# Editing a minibinder against glutathione peroxidase

The target was glutathione peroxidase from *Salinibacterium hongtaonis*.

Target sequence: MTEPTTAADLADIPLTRIDGTSAKFGDYADGPVLVVNVASRCGLAPQYEQLEELQQKYGERGFTVLGFPSNQFAQELKTSEDISEYCSTTWGVTFPMFEKTKVNGRHKHPLYAELHRAKDPSGLAGPVVWNFEKFLVLPSGEVRRFRPTTKPDDPAIVDLIEANLPPAQNASDEGAN

Starting binder: QNEEILEEAEEILEEIEDAFDEFEEKIEELLEEGEEFDEEFEELMEEEWAIFIEKYMSLYMRFMRLMEKQ

Modelled complex:
Amino acid sequence: MTEPTTAADLADIPLTRIDGTSAKFGDYADGPVLVVNVASRCGLAPQYEQLEELQQKYGERGFTVLGFPSNQFAQELKTSEDISEYCSTTWGVTFPMFEKTKVNGRHKHPLYAELHRAKDPSGLAGPVVWNFEKFLVLPSGEVRRFRPTTKPDDPAIVDLIEANLPPAQNASDEGAN
Amino acid sequence: QNEEILEEAEEILEEIEDAFDEFEEKIEELLEEGEEFDEEFEELMEEEWAIFIEKYMSLYMRFMRLMEKQ
């Protein structure tokens, strides 16, 4: 009974979905969660397609991608309506998208204040360095960090997702429907 | 050498954090001085963005080059 309560530590962090409705991080955290800051006009925007592919492949087993638009690198669209339309029409995005978010600086979102503590594979923590930086939050609450040029389908990310998937719902909830 | 690369990378990350803090402080000063979001205010904001982005791109490129050596 010495497990950390890291899921509880992040679970109450408030989020605002791109349509303006409220959520909490814990609403998504039953399985592994891939948190990504995104931008529509970035050269890395094709990663949206790979992120959606991960969502489609693992979503039924509890994995979720969370997309946080940010204009802090000057490459996002002006309004939530434009961002949402771009993502859905250009890349077919179906994973949760949130309101435009500050990922660095004194006024960064509380989620990112915690994520800044996570180390990348080289052991470096600190600020988000560009669009499409990735944080994989495991069910244990451990956070693994990947810099922007690591693609969403990189084996380092995929292997961690697969190792931390909860049991398939129909295997564990047979008869709920 | 690997240790030196990581030390320099950490230093660049600190400079990145400082750049965001300085930019935010400048924007806050502009908001306090100009309460109308007219064309002149937008031009001042655009100028501050341009300064920040030029500085940031230099820091980002230095960071990425260091991480490629690893």
């Amino acid at each position: 009974m010495t497990e950390p309560t890291t899921a509880a530590d992040l679970a109450d962090i408030p989020l605002t979905r791109i349509d303006g409705t409220s959520a909490k991080f814990g609403d998504y955290a039953d399985g592994p969660v891939l948190v990504v800051n995104v931008a529509s006009r970035c050269g890395l925007a094709p990663q949206y397609e790979q992120l959606e592919e991960l969502q489609q492949k693992y979503g039924e087993r509890g994995f979720t991608v969370l997309g946080f638009p940010s204009n802090q690198f000057a490459q996002e669209l002006k309004t939530s309506e434009d961002i949402s339309e771009y993502c859905s029409t250009t890349w077919g995005v179906t994973f949760p998208m949130f309101e435009k978010t500050k990922v660095n600086g004194r006024h960064k979102h509380p989620l990112y204040a915690e994520l800044h503590r996570a180390k990348d594979p080289s052991g470096l923590a600190g600020p988000v360095v560009w669009n499409f930086e990735k944080f994989l939050v495991l069910p244990s609450g451990e956070v693994r960090r990947f810099r922007p040029t690591t693609k969403p389908d990189d084996p380092a990310i995929v292997d961690l997702i697969e190792a931390n998937l909860p049991p398939a719902q129909n295997a564990s909830d047979e008869g709920a429907n | 050498q690997n240790e030196e690369i990581l030390e320099e990378a950490e230093e660049i990350l600190e400079e990145i954090e400082d750049a965001f803090d300085e930019f935010e402080e400048k924007i806050e000063e502009l908001l306090e001085e100009g309460e109308e979001f007219d064309e002149e205010f937008e031009e001042l904001m655009e100028e501050e963005w341009a300064i920040f982005i030029e500085k940031y791109m230099s820091l980002y490129m230095r960071f990425m080059r260091l991480m490629e050596k690893q």

All structures were computed models, and all binding outcomes were predictions drawn from them rather than measurements.

## Glu24Asp

In silico, the Glu24Asp mutant's affinity improved over the starting binder. In the binder's first helix, Glu24 had rested against target Gly105 and hydrogen-bonded to the backbone of target Arg106. Aspartate, one methylene shorter, kept that bond and packed against target Arg106 and His107 instead. The closer fit apparently outweighed the loss of binder Glu25's salt bridge to Arg106. This mutant became the parent.

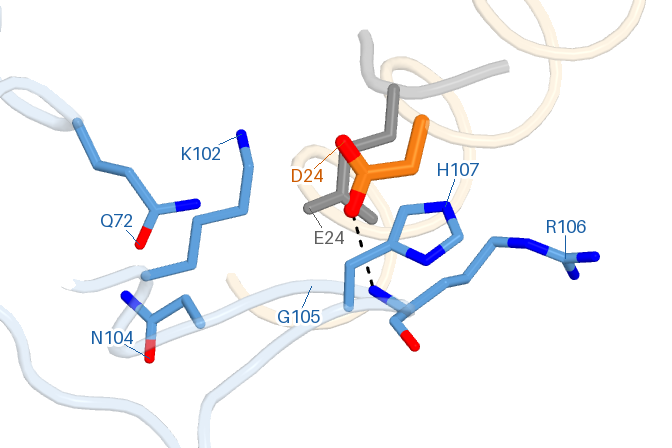
Glu24Asp beside target Gly105, Arg106 and His107, with the old side chain gray, the new one orange and target residues blue. The close-ups each come from a single predicted structure, whose polar contacts are dashed; the description keeps to bonds found in a majority of the models.

## Leu6Val, Ile16Tyr and Asp24His

Under Leu6Val, Ile16Tyr and Asp24His, predicted affinity fell sharply. These first-helix positions had contacted target Leu124, Pro127 and the Arg106–His107 pair, respectively. The mutant could not be placed reliably on the target, so neither new contacts nor a single culprit could be identified.

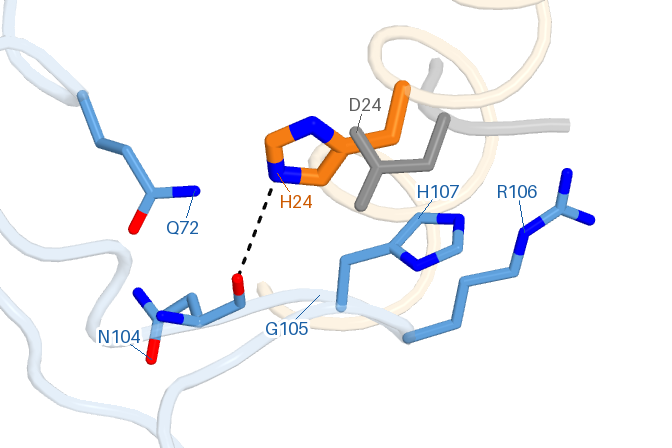
Asp24His near target Gly105, Arg106 and His107.

## Phe63Met

When introduced into the parent, Phe63Met severely impaired predicted binding. From the second helix, Phe63 had lain against target Leu124 and Val129, whereas methionine made no lasting contact. This hydrophobic patch probably needed the broad, rigid ring, which a slender, flexible chain could not replace.

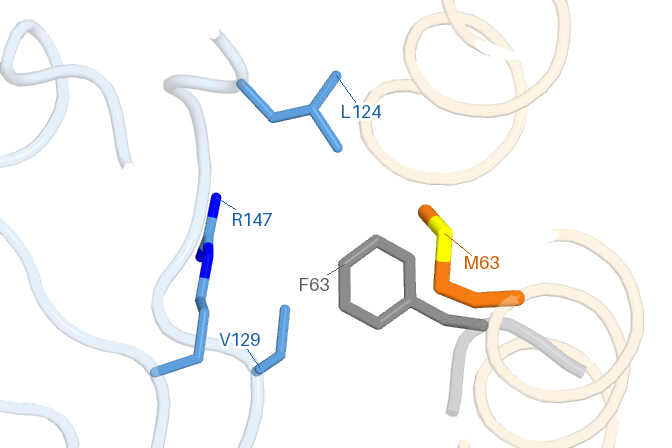
Phe63Met with target Leu124, Val129 and Arg147.

## Phe52Trp

With Phe52Trp in place, the modelled binder appeared to match the parent. Phe52, in the second helix, had only grazed target Gln72, and the larger tryptophan found no stable partner, suggesting a peripheral position. The edit was not kept.

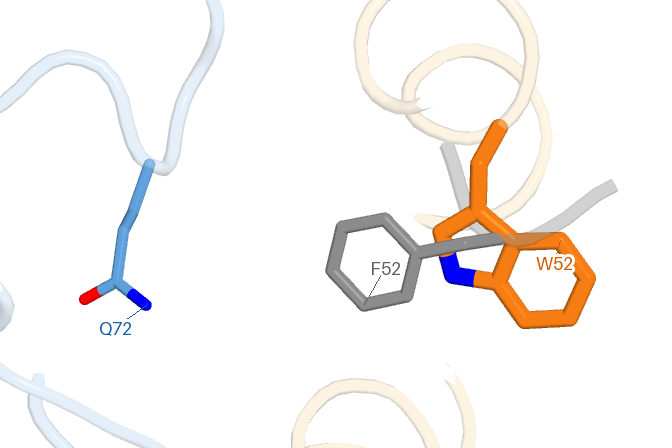
Phe52Trp near target Gln72.

## Leu6Tyr, Tyr56Met and Phe63Val

The computed affinity of the Leu6Tyr, Tyr56Met and Phe63Val mutant declined steeply. Binder position 6 exchanged packing on target Leu124 for contact with Ser122, including a backbone hydrogen bond. In the second helix, Met56 still touched target Phe73 but lost tyrosine's packing on Trp130 and its hydrogen bond to the Val129 backbone. Binder Val63 reached target Val129 but not Leu124. Thinner hydrophobic coverage was a plausible cause, although no edit could be blamed individually.

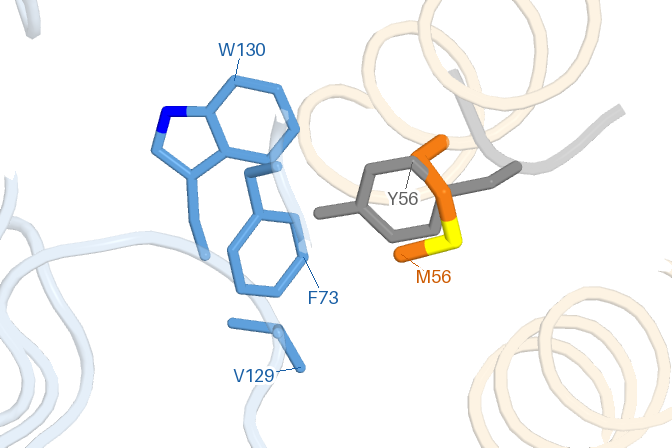
Tyr56Met with target Phe73, Val129 and Trp130.

## Met64Pro

Under Met64Pro, predicted affinity dropped a long way. Met64 had merely brushed target Thr149, yet the mutant had no dependable binding pose. Proline lacks the amide hydrogen needed within a helix, so it probably distorted the second helix next to binder Phe63.

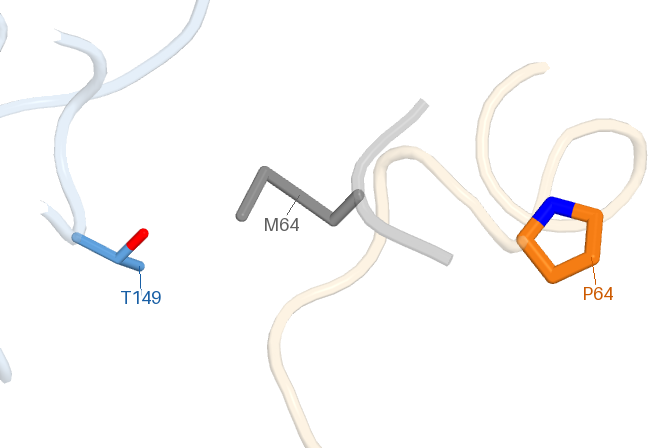
Met64Pro near target Thr149, with the mutant laid onto the parent's pose.

## Asp24Asn, Glu25Lys and Tyr60Ala

Introduced together, Asp24Asn, Glu25Lys and Tyr60Ala greatly weakened predicted binding. Neutral Asn24 still packed on target Arg106 but lost the backbone hydrogen bond and the contact with His107. Lys25 gave up glutamate's faint touch on the same arginine. In the second helix, the small Ala60 retained target Trp130 but no longer reached Val129. Either the polar or the hydrophobic losses could have been responsible.

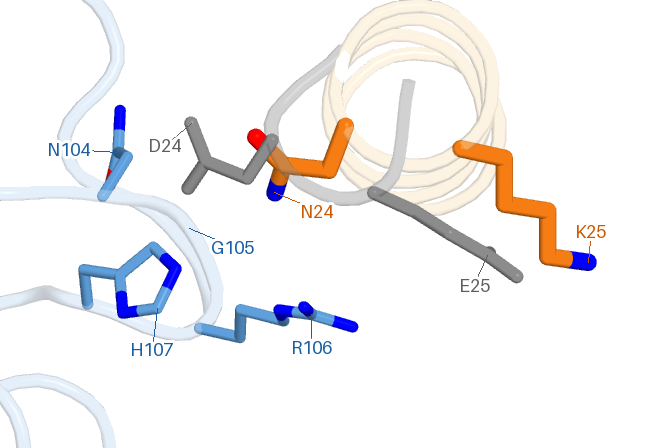
Asp24Asn and Glu25Lys beside target Arg106 and His107.

## Asp21Tyr

With Asp21Tyr, the binder was predicted to perform about as well as the parent. Asp21, in the first helix, had packed on target Arg106. Tyrosine did likewise, also reaching target Gly105 and hydrogen-bonding to Lys108, while binder Leu13 lost touch with target Leu124. The added contacts brought no net benefit, and the parent stayed unchanged.

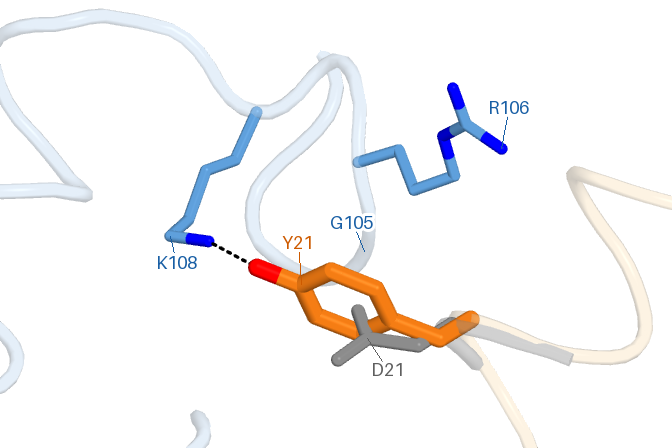
Asp21Tyr with target Gly105, Arg106 and Lys108.

## Asp24Thr

In silico, the Asp24Thr mutant's affinity fell far below the parent's. Threonine only skimmed target Arg106 and His107, and aspartate's backbone hydrogen bond disappeared. A branched, uncharged side chain seemed a poor substitute for a carboxylate against this basic loop.

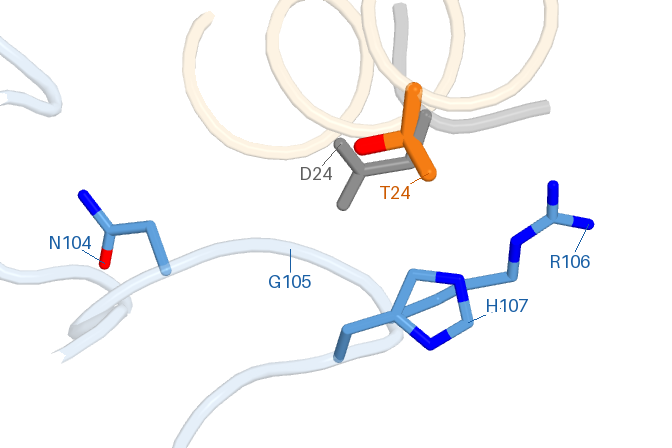
Asp24Thr beside target Arg106 and His107.

## Ile53Met

Under Ile53Met, predicted affinity rose. In the second helix, Ile53 had lightly touched target Ala74; the longer methionine brushed Gln72, Phe73 and Ala74, and binder Glu25 regained its salt bridge to target Arg106. A flexible chain may have followed the loop better, though such light contacts explained the gain only weakly. This mutant became the parent.

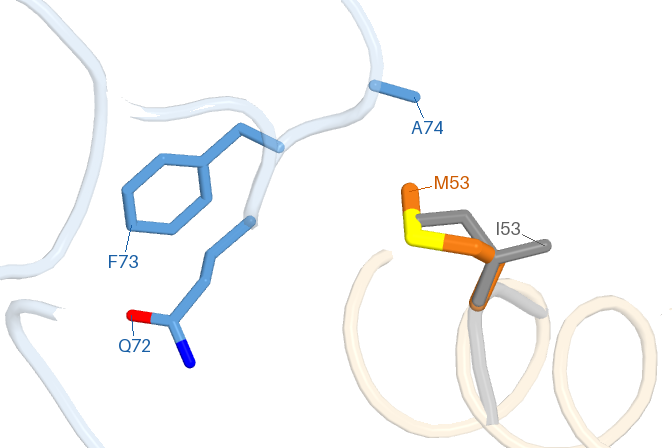
Ile53Met with target Gln72, Phe73 and Ala74.

## Asp24Pro

When introduced into this parent, Asp24Pro badly impaired predicted binding. Proline kept none of aspartate's contacts with target Arg106 and His107, and binder Glu28 lost its salt bridge to that arginine. Besides removing the carboxylate, the edit probably disturbed the first helix.

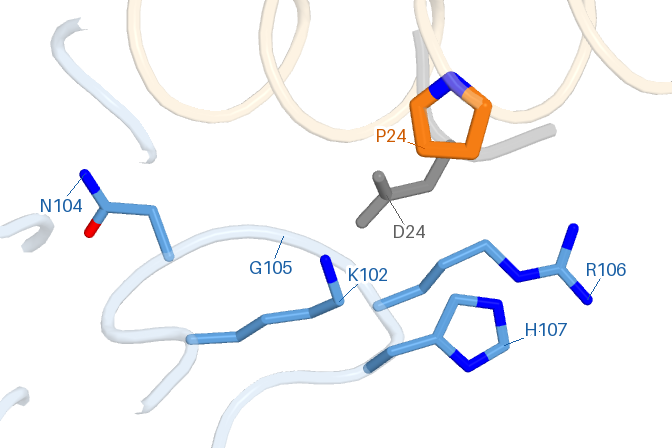
Asp24Pro near target Arg106 and His107.

## Asp24Glu

With Asp24Glu restoring the original residue, the modelled binder appeared to underperform the parent. Glutamate kept the hydrogen bond to the backbone of target Arg106, but again packed on Gly105 rather than Arg106 and His107. Since the charge was unchanged, side-chain length seemed to be what mattered.

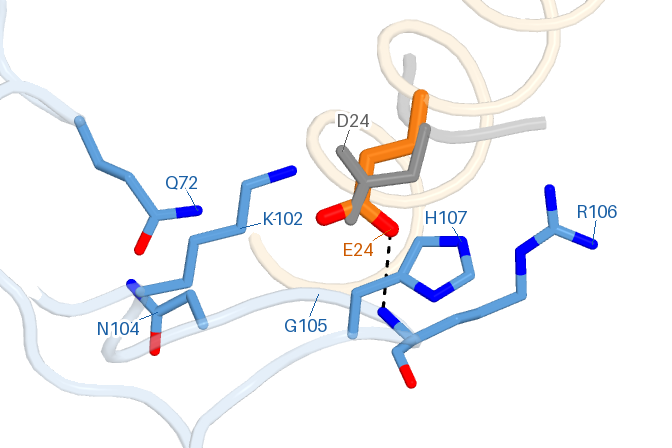
Asp24Glu beside target Gly105, Arg106 and His107.

## Glu14Arg, Glu17Ser and Tyr60Leu

The computed affinity of the Glu14Arg, Glu17Ser and Tyr60Leu mutant improved over the parent. In the first helix, position 14 had no persistent target contact before or after, and Ser17 packed on target Pro127 as glutamate had. Leu60 preserved tyrosine's contacts with target Val129 and Trp130, so an aromatic ring appeared dispensable there. These unchanged partners neither explained the gain nor singled out an edit. All three were carried into the new parent.

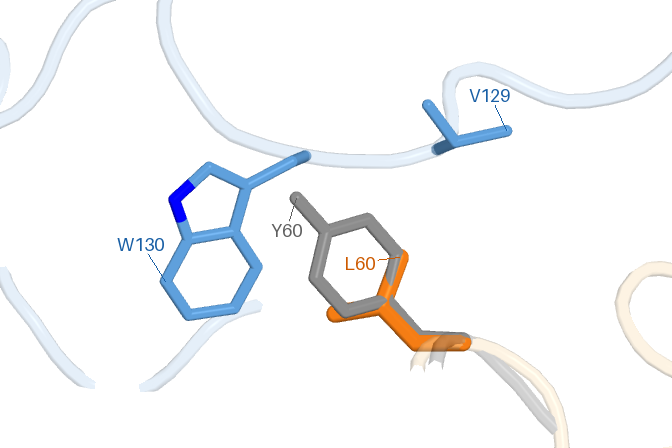
Tyr60Leu with target Val129 and Trp130.

## Glu25Arg

Under Glu25Arg, predicted affinity hardly moved. Glu25 had packed on target Arg106, and the replacement put a second positive charge close to it. Repulsion might have been expected, but perhaps the flexible side chains and surrounding water softened it. The edit was not retained.

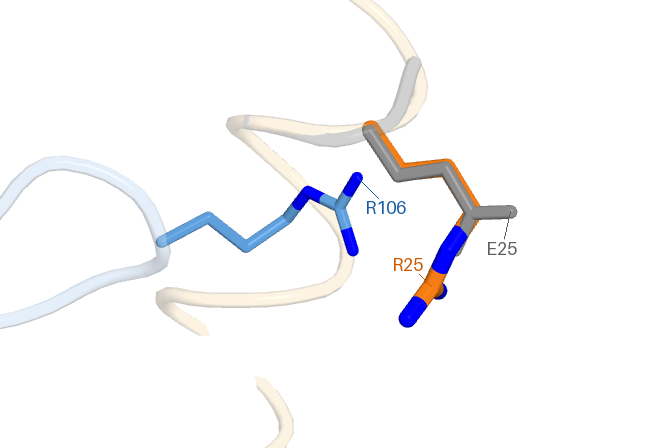
Glu25Arg near target Arg106.

## Asn2Arg

When introduced into the parent, Asn2Arg had no appreciable effect on predicted binding. At the start of the first helix, neither side chain engaged the target steadily, which probably accounted for the indifference. The parent was kept.

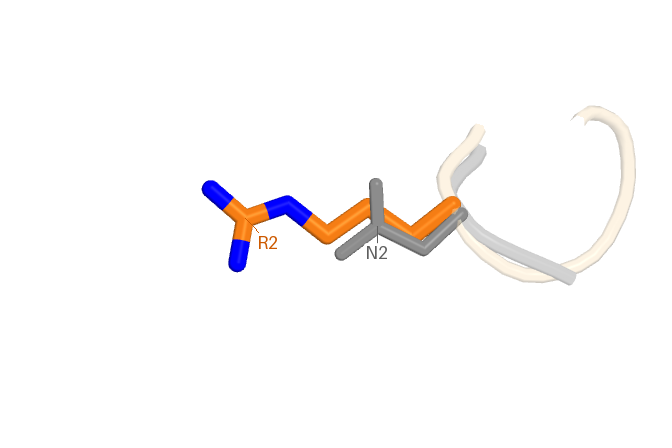
Asn2Arg, with no target residue close enough to be drawn.

## What the predictions favored

The best design carried Glu14Arg, Glu17Ser, Glu24Asp, Ile53Met and Tyr60Leu. It was predicted to bind far better than the starting binder, through a confidently modelled interface.

Final binder: QNEEILEEAEEILREISDAFDEFDEKIEELLEEGEEFDEEFEELMEEEWAIFMEKYMSLLMRFMRLMEKQ

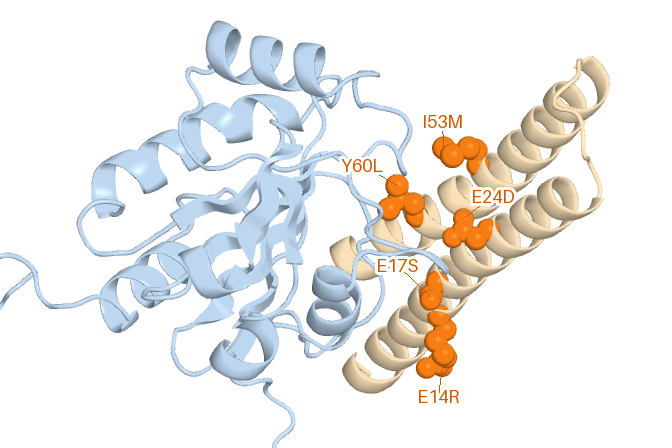
The final complex, with the target pale blue, the binder pale orange and side chains that differ from the start as orange spheres.

The predictions favored broad hydrophobic coverage of the target's loops. Binder Phe63 covered target Leu124 and Val129, and its ring appeared important. Binder Leu6 and Met67 also met target Leu124, Leu13 and Ile16 met Pro127, and Phe20 met Gln72, Phe73 and Asn104, although none was tested alone. Binder Tyr56 combined packing on target Phe73 and Trp130 with a hydrogen bond to the Val129 backbone. Leucine sufficed at binder position 60, and methionine was preferred to isoleucine at 53.

At target Arg106 and His107, the models favored a short carboxylate, binder Asp24, with Glu28 adding a salt bridge and a hydrogen bond. Binder positions 2, 21, 25 and 52 tolerated the substitutions tried. The changes to avoid, by these predictions, were replacing Asp24, giving up the ring of Phe63, and putting proline within either helix.